Mutational analysis of a minibinder against polyhydroxyalkanoic acid synthase

The target was a polyhydroxyalkanoic acid synthase from Pseudomonadota, or possibly one domain of it. Its site was a broad, largely hydrophobic surface of helices and strands, interspersed with charged residues. The binder had 65 residues in two helices.

Target sequence: MPDIHIKREHTLGLAQARELAFKWAQTAEAKLDMDCSYEEGKTSDVVSFKRSGVNGELRVTPDRFELDARLGFLLGAFKDRIVAEIEKNLDQLLSQDNPVQAFDQAVAQASAKKKKSGGRPA

Starting binder: SEERRTIIIYIIFTFNLLVLIAIKAEELEKSGELSEETIEEAFEEASDEALEITKEMVEEIEKKQ

Modelled complex:
Amino acid sequence: MPDIHIKREHTLGLAQARELAFKWAQTAEAKLDMDCSYEEGKTSDVVSFKRSGVNGELRVTPDRFELDARLGFLLGAFKDRIVAEIEKNLDQLLSQDNPVQAFDQAVAQASAKKKKSGGRPA
Amino acid sequence: SEERRTIIIYIIFTFNLLVLIAIKAEELEKSGELSEETIEEAFEEASDEALEITKEMVEEIEKKQ
Repeated sequence: MPDIHIKREHTLGLAQARELAFKWAQTAEAKLDMDCSYEEGKTSDVVSFKRSGVNGELRVTPDRFELDARLGFLLGAFKDRIVAEIEKNLDQLLSQDNPVQAFDQAVAQASAKKKKSGGRPA
Repeated sequence: SEERRTIIIYIIFTFNLLVLIAIKAEELEKSGELSEETIEEAFEEASDEALEITKEMVEEIEKKQ
């Protein structure tokens, strides 16, 4: 049984959803120190991901993404807070009149913090 | 479309945020620093990193447009 189960509907269709999942897996390997594998099926794909601290599966269908994650640290103490934090951030973005603009503003704020603290510029 | 772009952002951010929170929390746990206060800091750091990584991914996806 996963510690975290996140299900999200989409209207991308399977082909675009596959490209998104594949891109995520590539970035997770490059930036998040994860070991990923990708399995294609006729009606769904599965990305398996693992590293120290977190592992799971991302399932992709023509109209849905399902993420199951298992946490490697103390379970139960913080998993409910982690889920609540994720859902809060997503609800805040999605409830806005222009979620894309809200996202871009949040990114700009995050980048400004990094530049003052000596983060690497792109 | 704007709906498609919103979906892409939402999905990618969700995945990146989850993984980054787990990474930051594990770092605190391994150093013996995980607590009610430090996990809040991990949330903030993970959110900032997830936003930046998500933006990079969305830009790469949209370059083909």

All structures and binding changes were computed, and none was checked by experiment. Each variant was compared with the parent sequence, the best design at that point. Residues belong to the binder unless labelled as the target's.

1. T14V with T54W was predicted to bind more weakly. V14 kept target L90 but lost target I6, while W54 reached target V107 as well as F103. Either the lost contact or tryptophan's bulk could have been responsible.

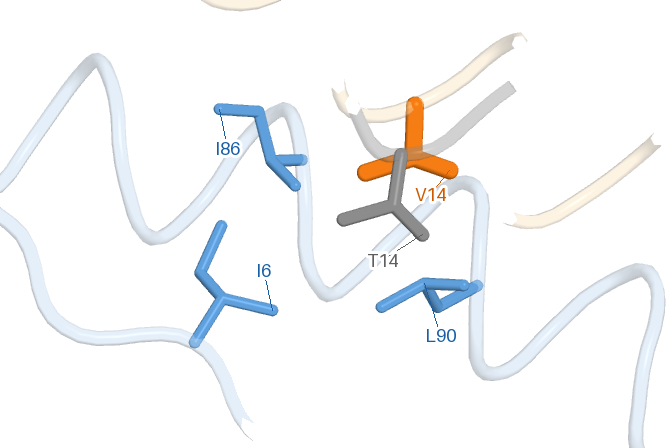
T14V near target I6, I86 and L90, with the old side chain gray, the new one orange and target residues blue. Throughout, dashed lines are the polar contacts of just the one model drawn; some don't hold up in repeat predictions, and the text doesn't count them.

2. T6L and Y10W together were predicted to be neutral. L6 extended from target P99 to L94 and V100, and W10 kept tyrosine's partners, target R8 and L94. Contacts lost by I7, I8 and F13 may have offset the gain.

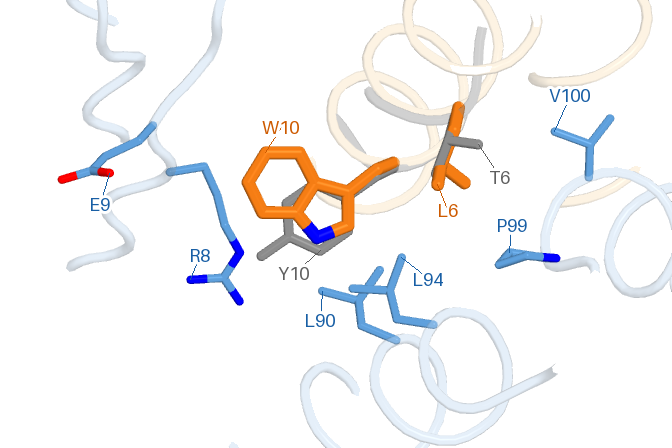
Y10W and T6L with target R8, L94, P99 and V100.

3. The variant carrying T14I, E29G and E52I ranked about the same. Isoleucine preserved the contacts of position 14 with target I6 and L90. G29 and I52 gave up hydrogen bonds to the target's L74 backbone and S111, respectively, suggesting that neither bond was essential.

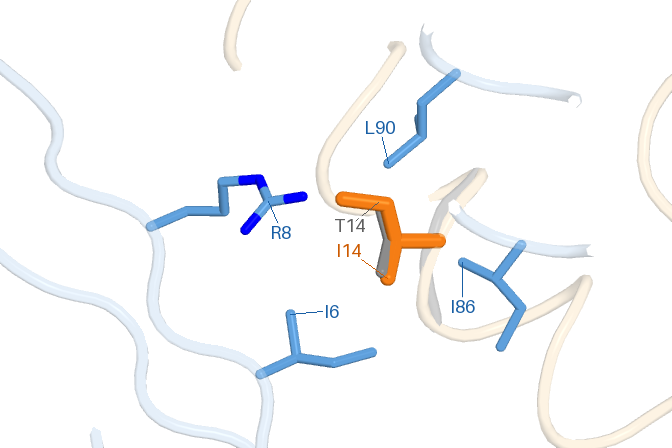
T14I among target I6, R8, I86 and L90.

4. With E3R and I23E, computed binding went down. Position 3 had no stable partner before or after. E23 lost target L32 and stayed beside target R51 without forming a salt bridge, so it probably sacrificed hydrophobic contact for an uncompensated charge.

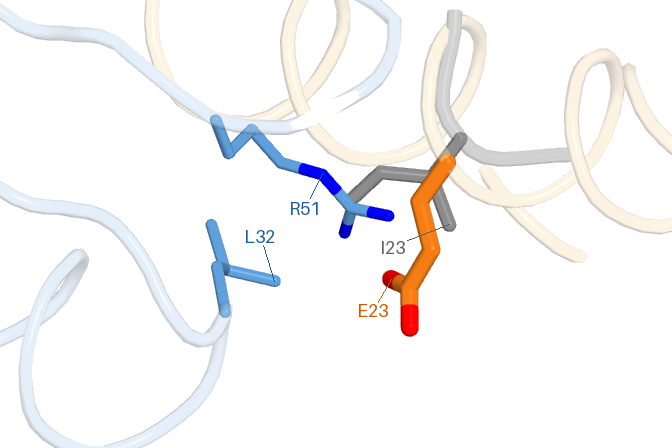
I23E beside target L32 and R51.

5. Combining I7V, I12N and F43Y made predicted binding weaker. V7 exchanged target H10 for F65, N12 lost target L20, and Y43 kept target E85 but left R81 and I82. Reduced nonpolar contact was a plausible cause, though no single mutation could be blamed.

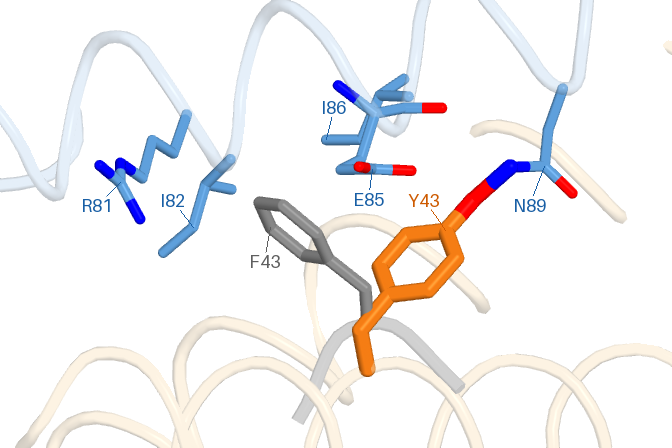
F43Y with target R81, I82 and E85.

6. F15M with M57I was predicted to bind more tightly and became the parent sequence. M15 retained target W24, L58 and L67 while exchanging F65 for F49; its flexible chain may have fitted this pocket better than a rigid ring. I57 kept only target T27, while I12 gained target W24. The mutations' contributions were not separated.

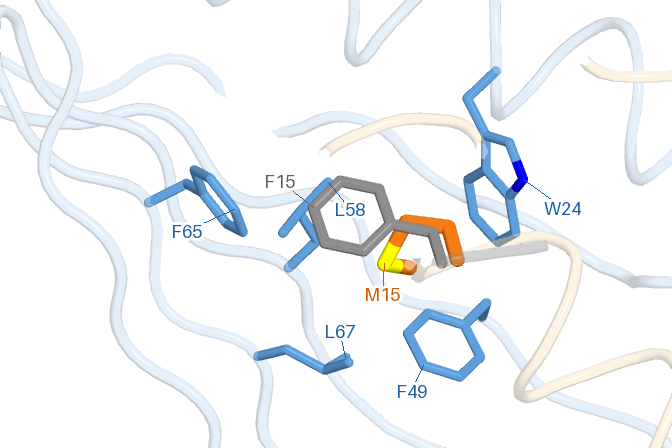
F15M among target W24, F49, L58, F65 and L67.

7. N16M, D48Y and K64H left computed binding essentially unchanged. M16 replaced a hydrogen bond to target W24 with packing against target W24, T27 and L32. Y48 still touched target K113 but could not form a salt bridge, and position 64 remained peripheral. Added packing may have balanced the polar losses.

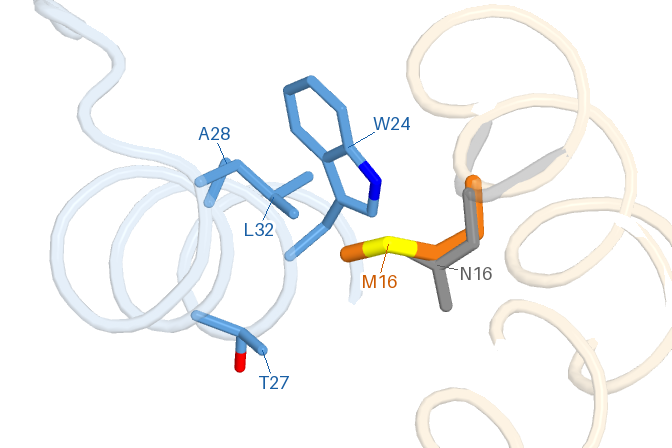
N16M near target W24, T27, A28 and L32.

8. The combination of I12N, L34M and K64S ranked level with the parent sequence. N12 only grazed target W24, whereas M34 reached target L75 in addition to F78, perhaps compensating. Position 64 had little contact to lose.

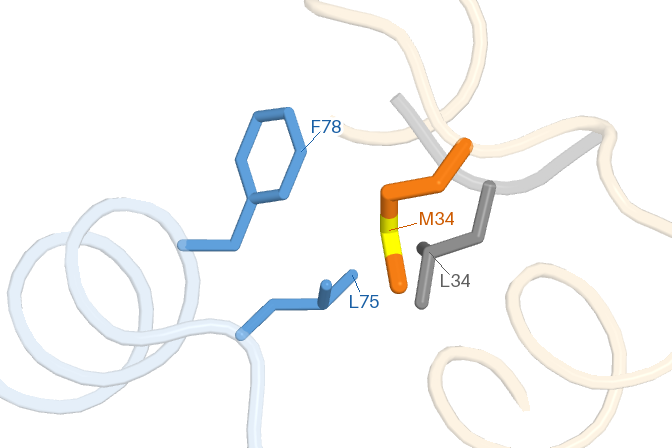
L34M beside target L75 and F78.

9. T14I paired with L17Q was predicted to be neutral. I14 shifted from target I6 to I86, while Q17 released target I86 and kept N89. One position apparently took over the other's hydrophobic contact.

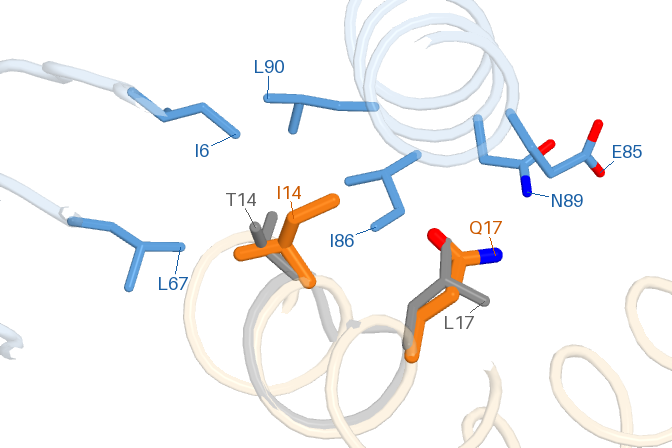
T14I and L17Q with target I6, I86, N89 and L90.

10. With E2R, I11G and A25L, computed binding went up, and all three were carried forward. Alanine at position 25 had touched only target L75; leucine also reached target F78 and I82. Filling this hydrophobic patch was the likeliest explanation, although not isolated, since R2 stayed marginal and G11 lost target F65.

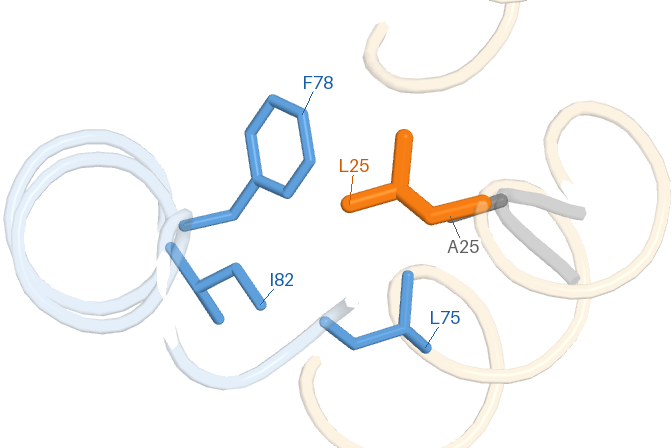
A25L with target L75, F78 and I82.

11. E36H with L51F ranked far worse. H36 lost the salt bridge to target R81, while F51 added target L93 to the existing F103, A106 and V107 contacts. The missing charge pair, crowding by the larger ring, or both could have caused the drop.

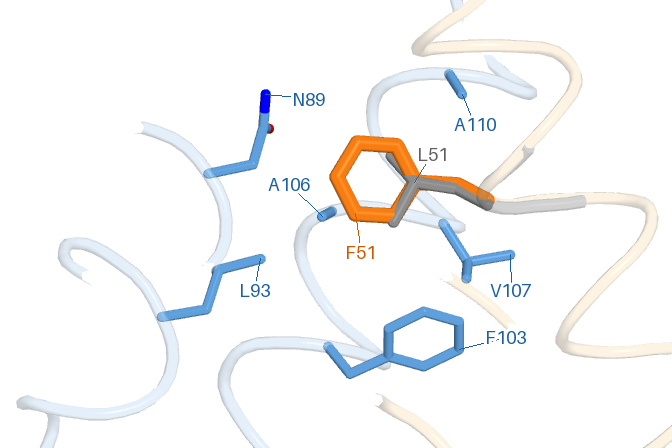
L51F among target L93, F103, A106 and V107.

12. I12L, L18Y and E44L were predicted to be deleterious together. L12 settled against target W24, and Y18 added target F49, V54 and L71, but L44 lost the salt bridge to target K113. E26 also lost its bridge to target R51, suggesting that tyrosine's bulk may have disturbed the nearby interface.

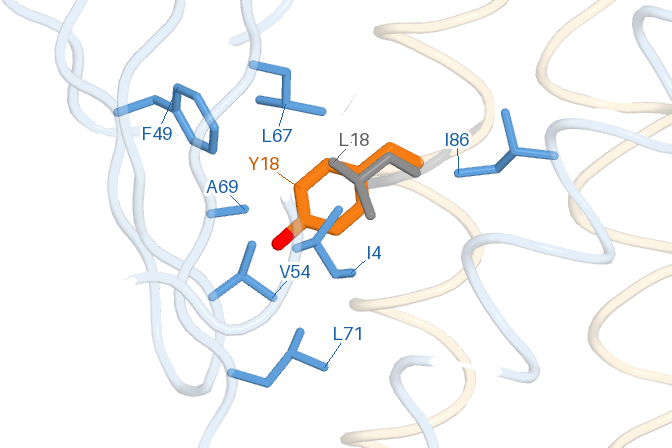
L18Y with target I4, F49, V54, L67 and L71.

13. Predicted binding was weaker with E40R, L51F and E52L. R40 lost a salt bridge to target R81, and L52 lost both a bridge to target K114 and a hydrogen bond to target S111. F51 again reached target L93 but, as in variant 11, its effect was entangled with the loss of acidic residues.

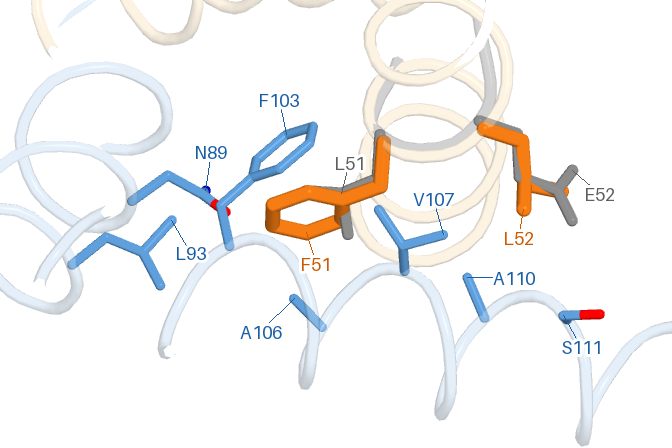
L51F and E52L near target L93, F103, V107, A110 and S111.

14. Y10E with L17Q ranked better and became the parent sequence. E10 traded much of tyrosine's packing, and a hydrogen bond to the target's P99 backbone, for a salt bridge with target R8. Q17 kept target I86 and hydrogen-bonded to target N89, a bond absent in variant 9. Either polar pairing could have helped.

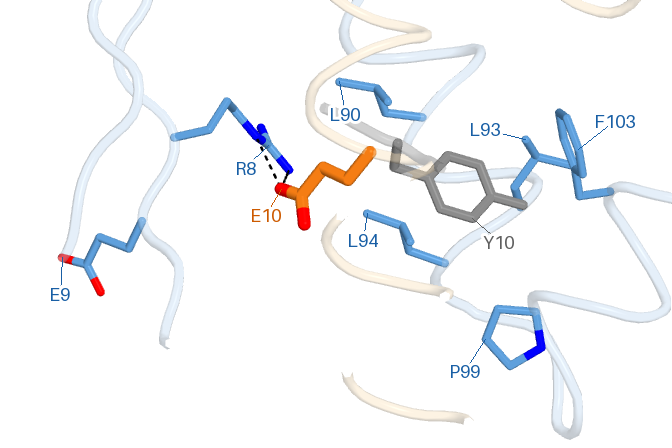
Y10E with target R8, L90, L93, L94 and P99.

15. I12L and S35T made no appreciable difference to predicted binding. Leucine touched target L20 and W24 just as its isomer had, and loop position 35 remained without a stable partner.

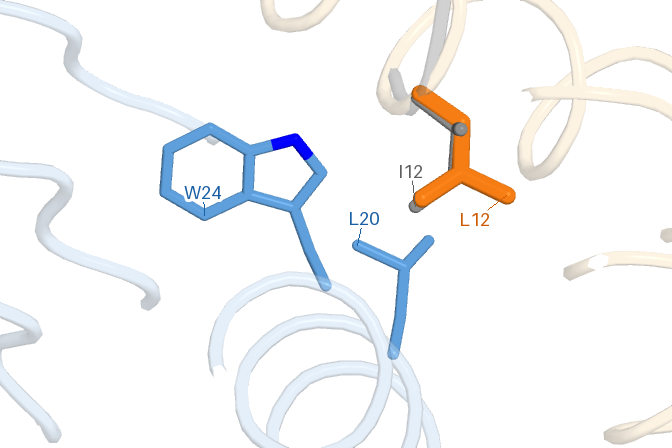
I12L beside target L20 and W24.

16. T6I, I7A and S47R were predicted to be beneficial and were retained. I6 lost target P99, and A7 kept target L12 but lost H10. R47 rested against target N89, though near the like charge of target K113. These contacts did not readily explain the gain; a new salt bridge from R5 to target D104 may have contributed.

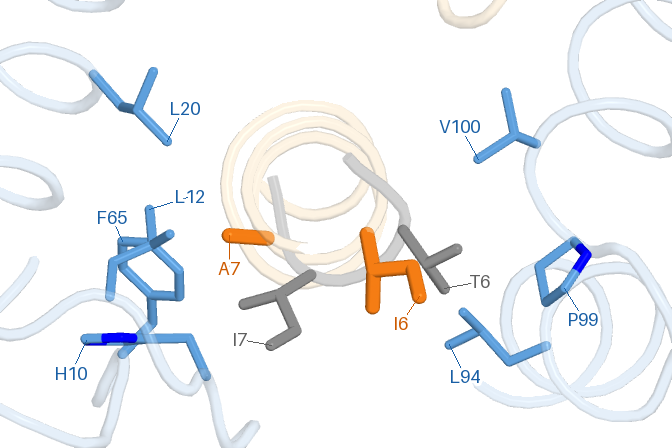
I7A and T6I near target H10, L12, L94 and P99.

17. The T14I and Q17S variant was predicted to bind more weakly. I14 kept target I6 and exchanged I86 for R8 and L90, while S17 lost the hydrogen bond to target N89. Because T14I had appeared in neutral variants, serine's shorter reach was the likelier cause.

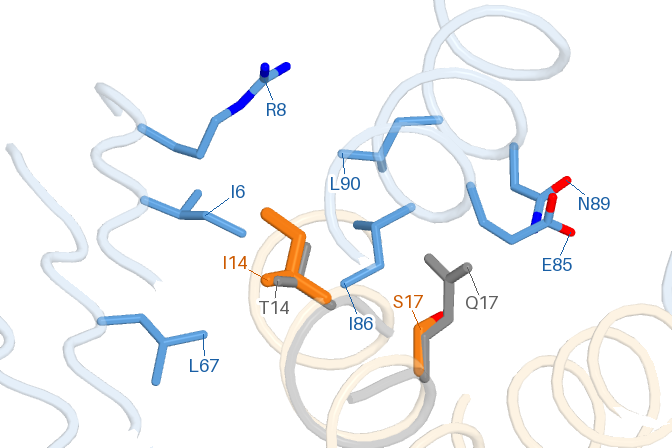
T14I and Q17S with target I6, R8, I86, N89 and L90.

18. Computed binding went down with F13L, Q17T and E26T. L13 exchanged target N89 and L93 for L90, and T17 lost the hydrogen bond to target N89. T26 lost the salt bridge to target R51 and hydrogen bonds to target S52 and G53. Short, uncharged threonine probably could not replace either longer polar residue.

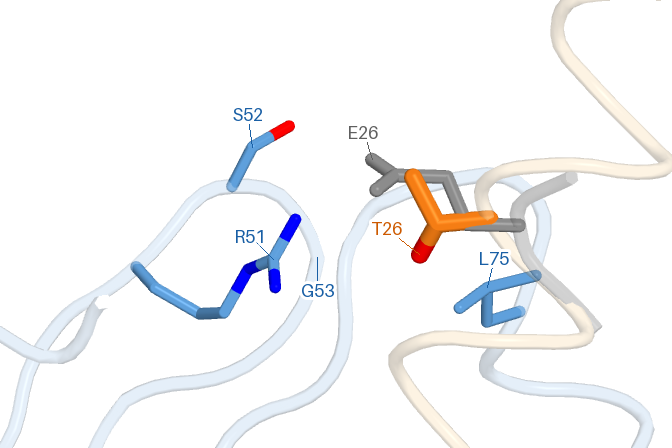
E26T beside target R51, S52, G53 and L75.

Variant 16 was the best design overall and ranked far better than the start, with a confidently predicted interface. It carried E2R, T6I, I7A, Y10E, I11G, F15M, L17Q, A25L, S47R and M57I.

Final binder: SRERRIAIIEGIFTMNQLVLIAIKLEELEKSGELSEETIEEAFEEARDEALEITKEIVEEIEKKQ

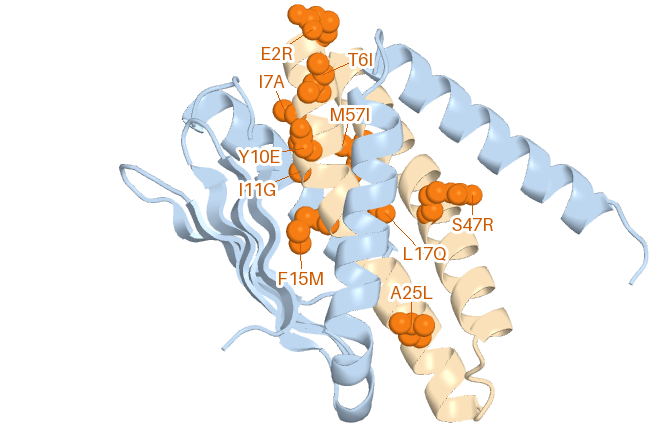
The final complex, with the target pale blue, the binder pale orange and side chains that differ from the start as orange spheres.

Against this target, the predictions favored a hydrophobic core of mostly medium-sized side chains: methionine at 15 against target W24, F49, L58 and L67; leucine at 18 against target V54 and L67; leucine at 25 against target L75, F78 and I82; and leucine at 51 against target F103 and V107. Phenylalanine persisted at 13 and 43, and position 12 accepted isoleucine or leucine.

Around this core, they favored matched polar partners: E10 with target R8, Q17 with target N89, E26 with target R51, E36 with target R81, and E44 with target K113. They argued against removing those acids, shortening residue 17, placing an acid at 23, or introducing aromatic rings at 18, 51 or 54, even when the rings added contacts. Because mutations were tested in groups, these positional preferences remained inferences.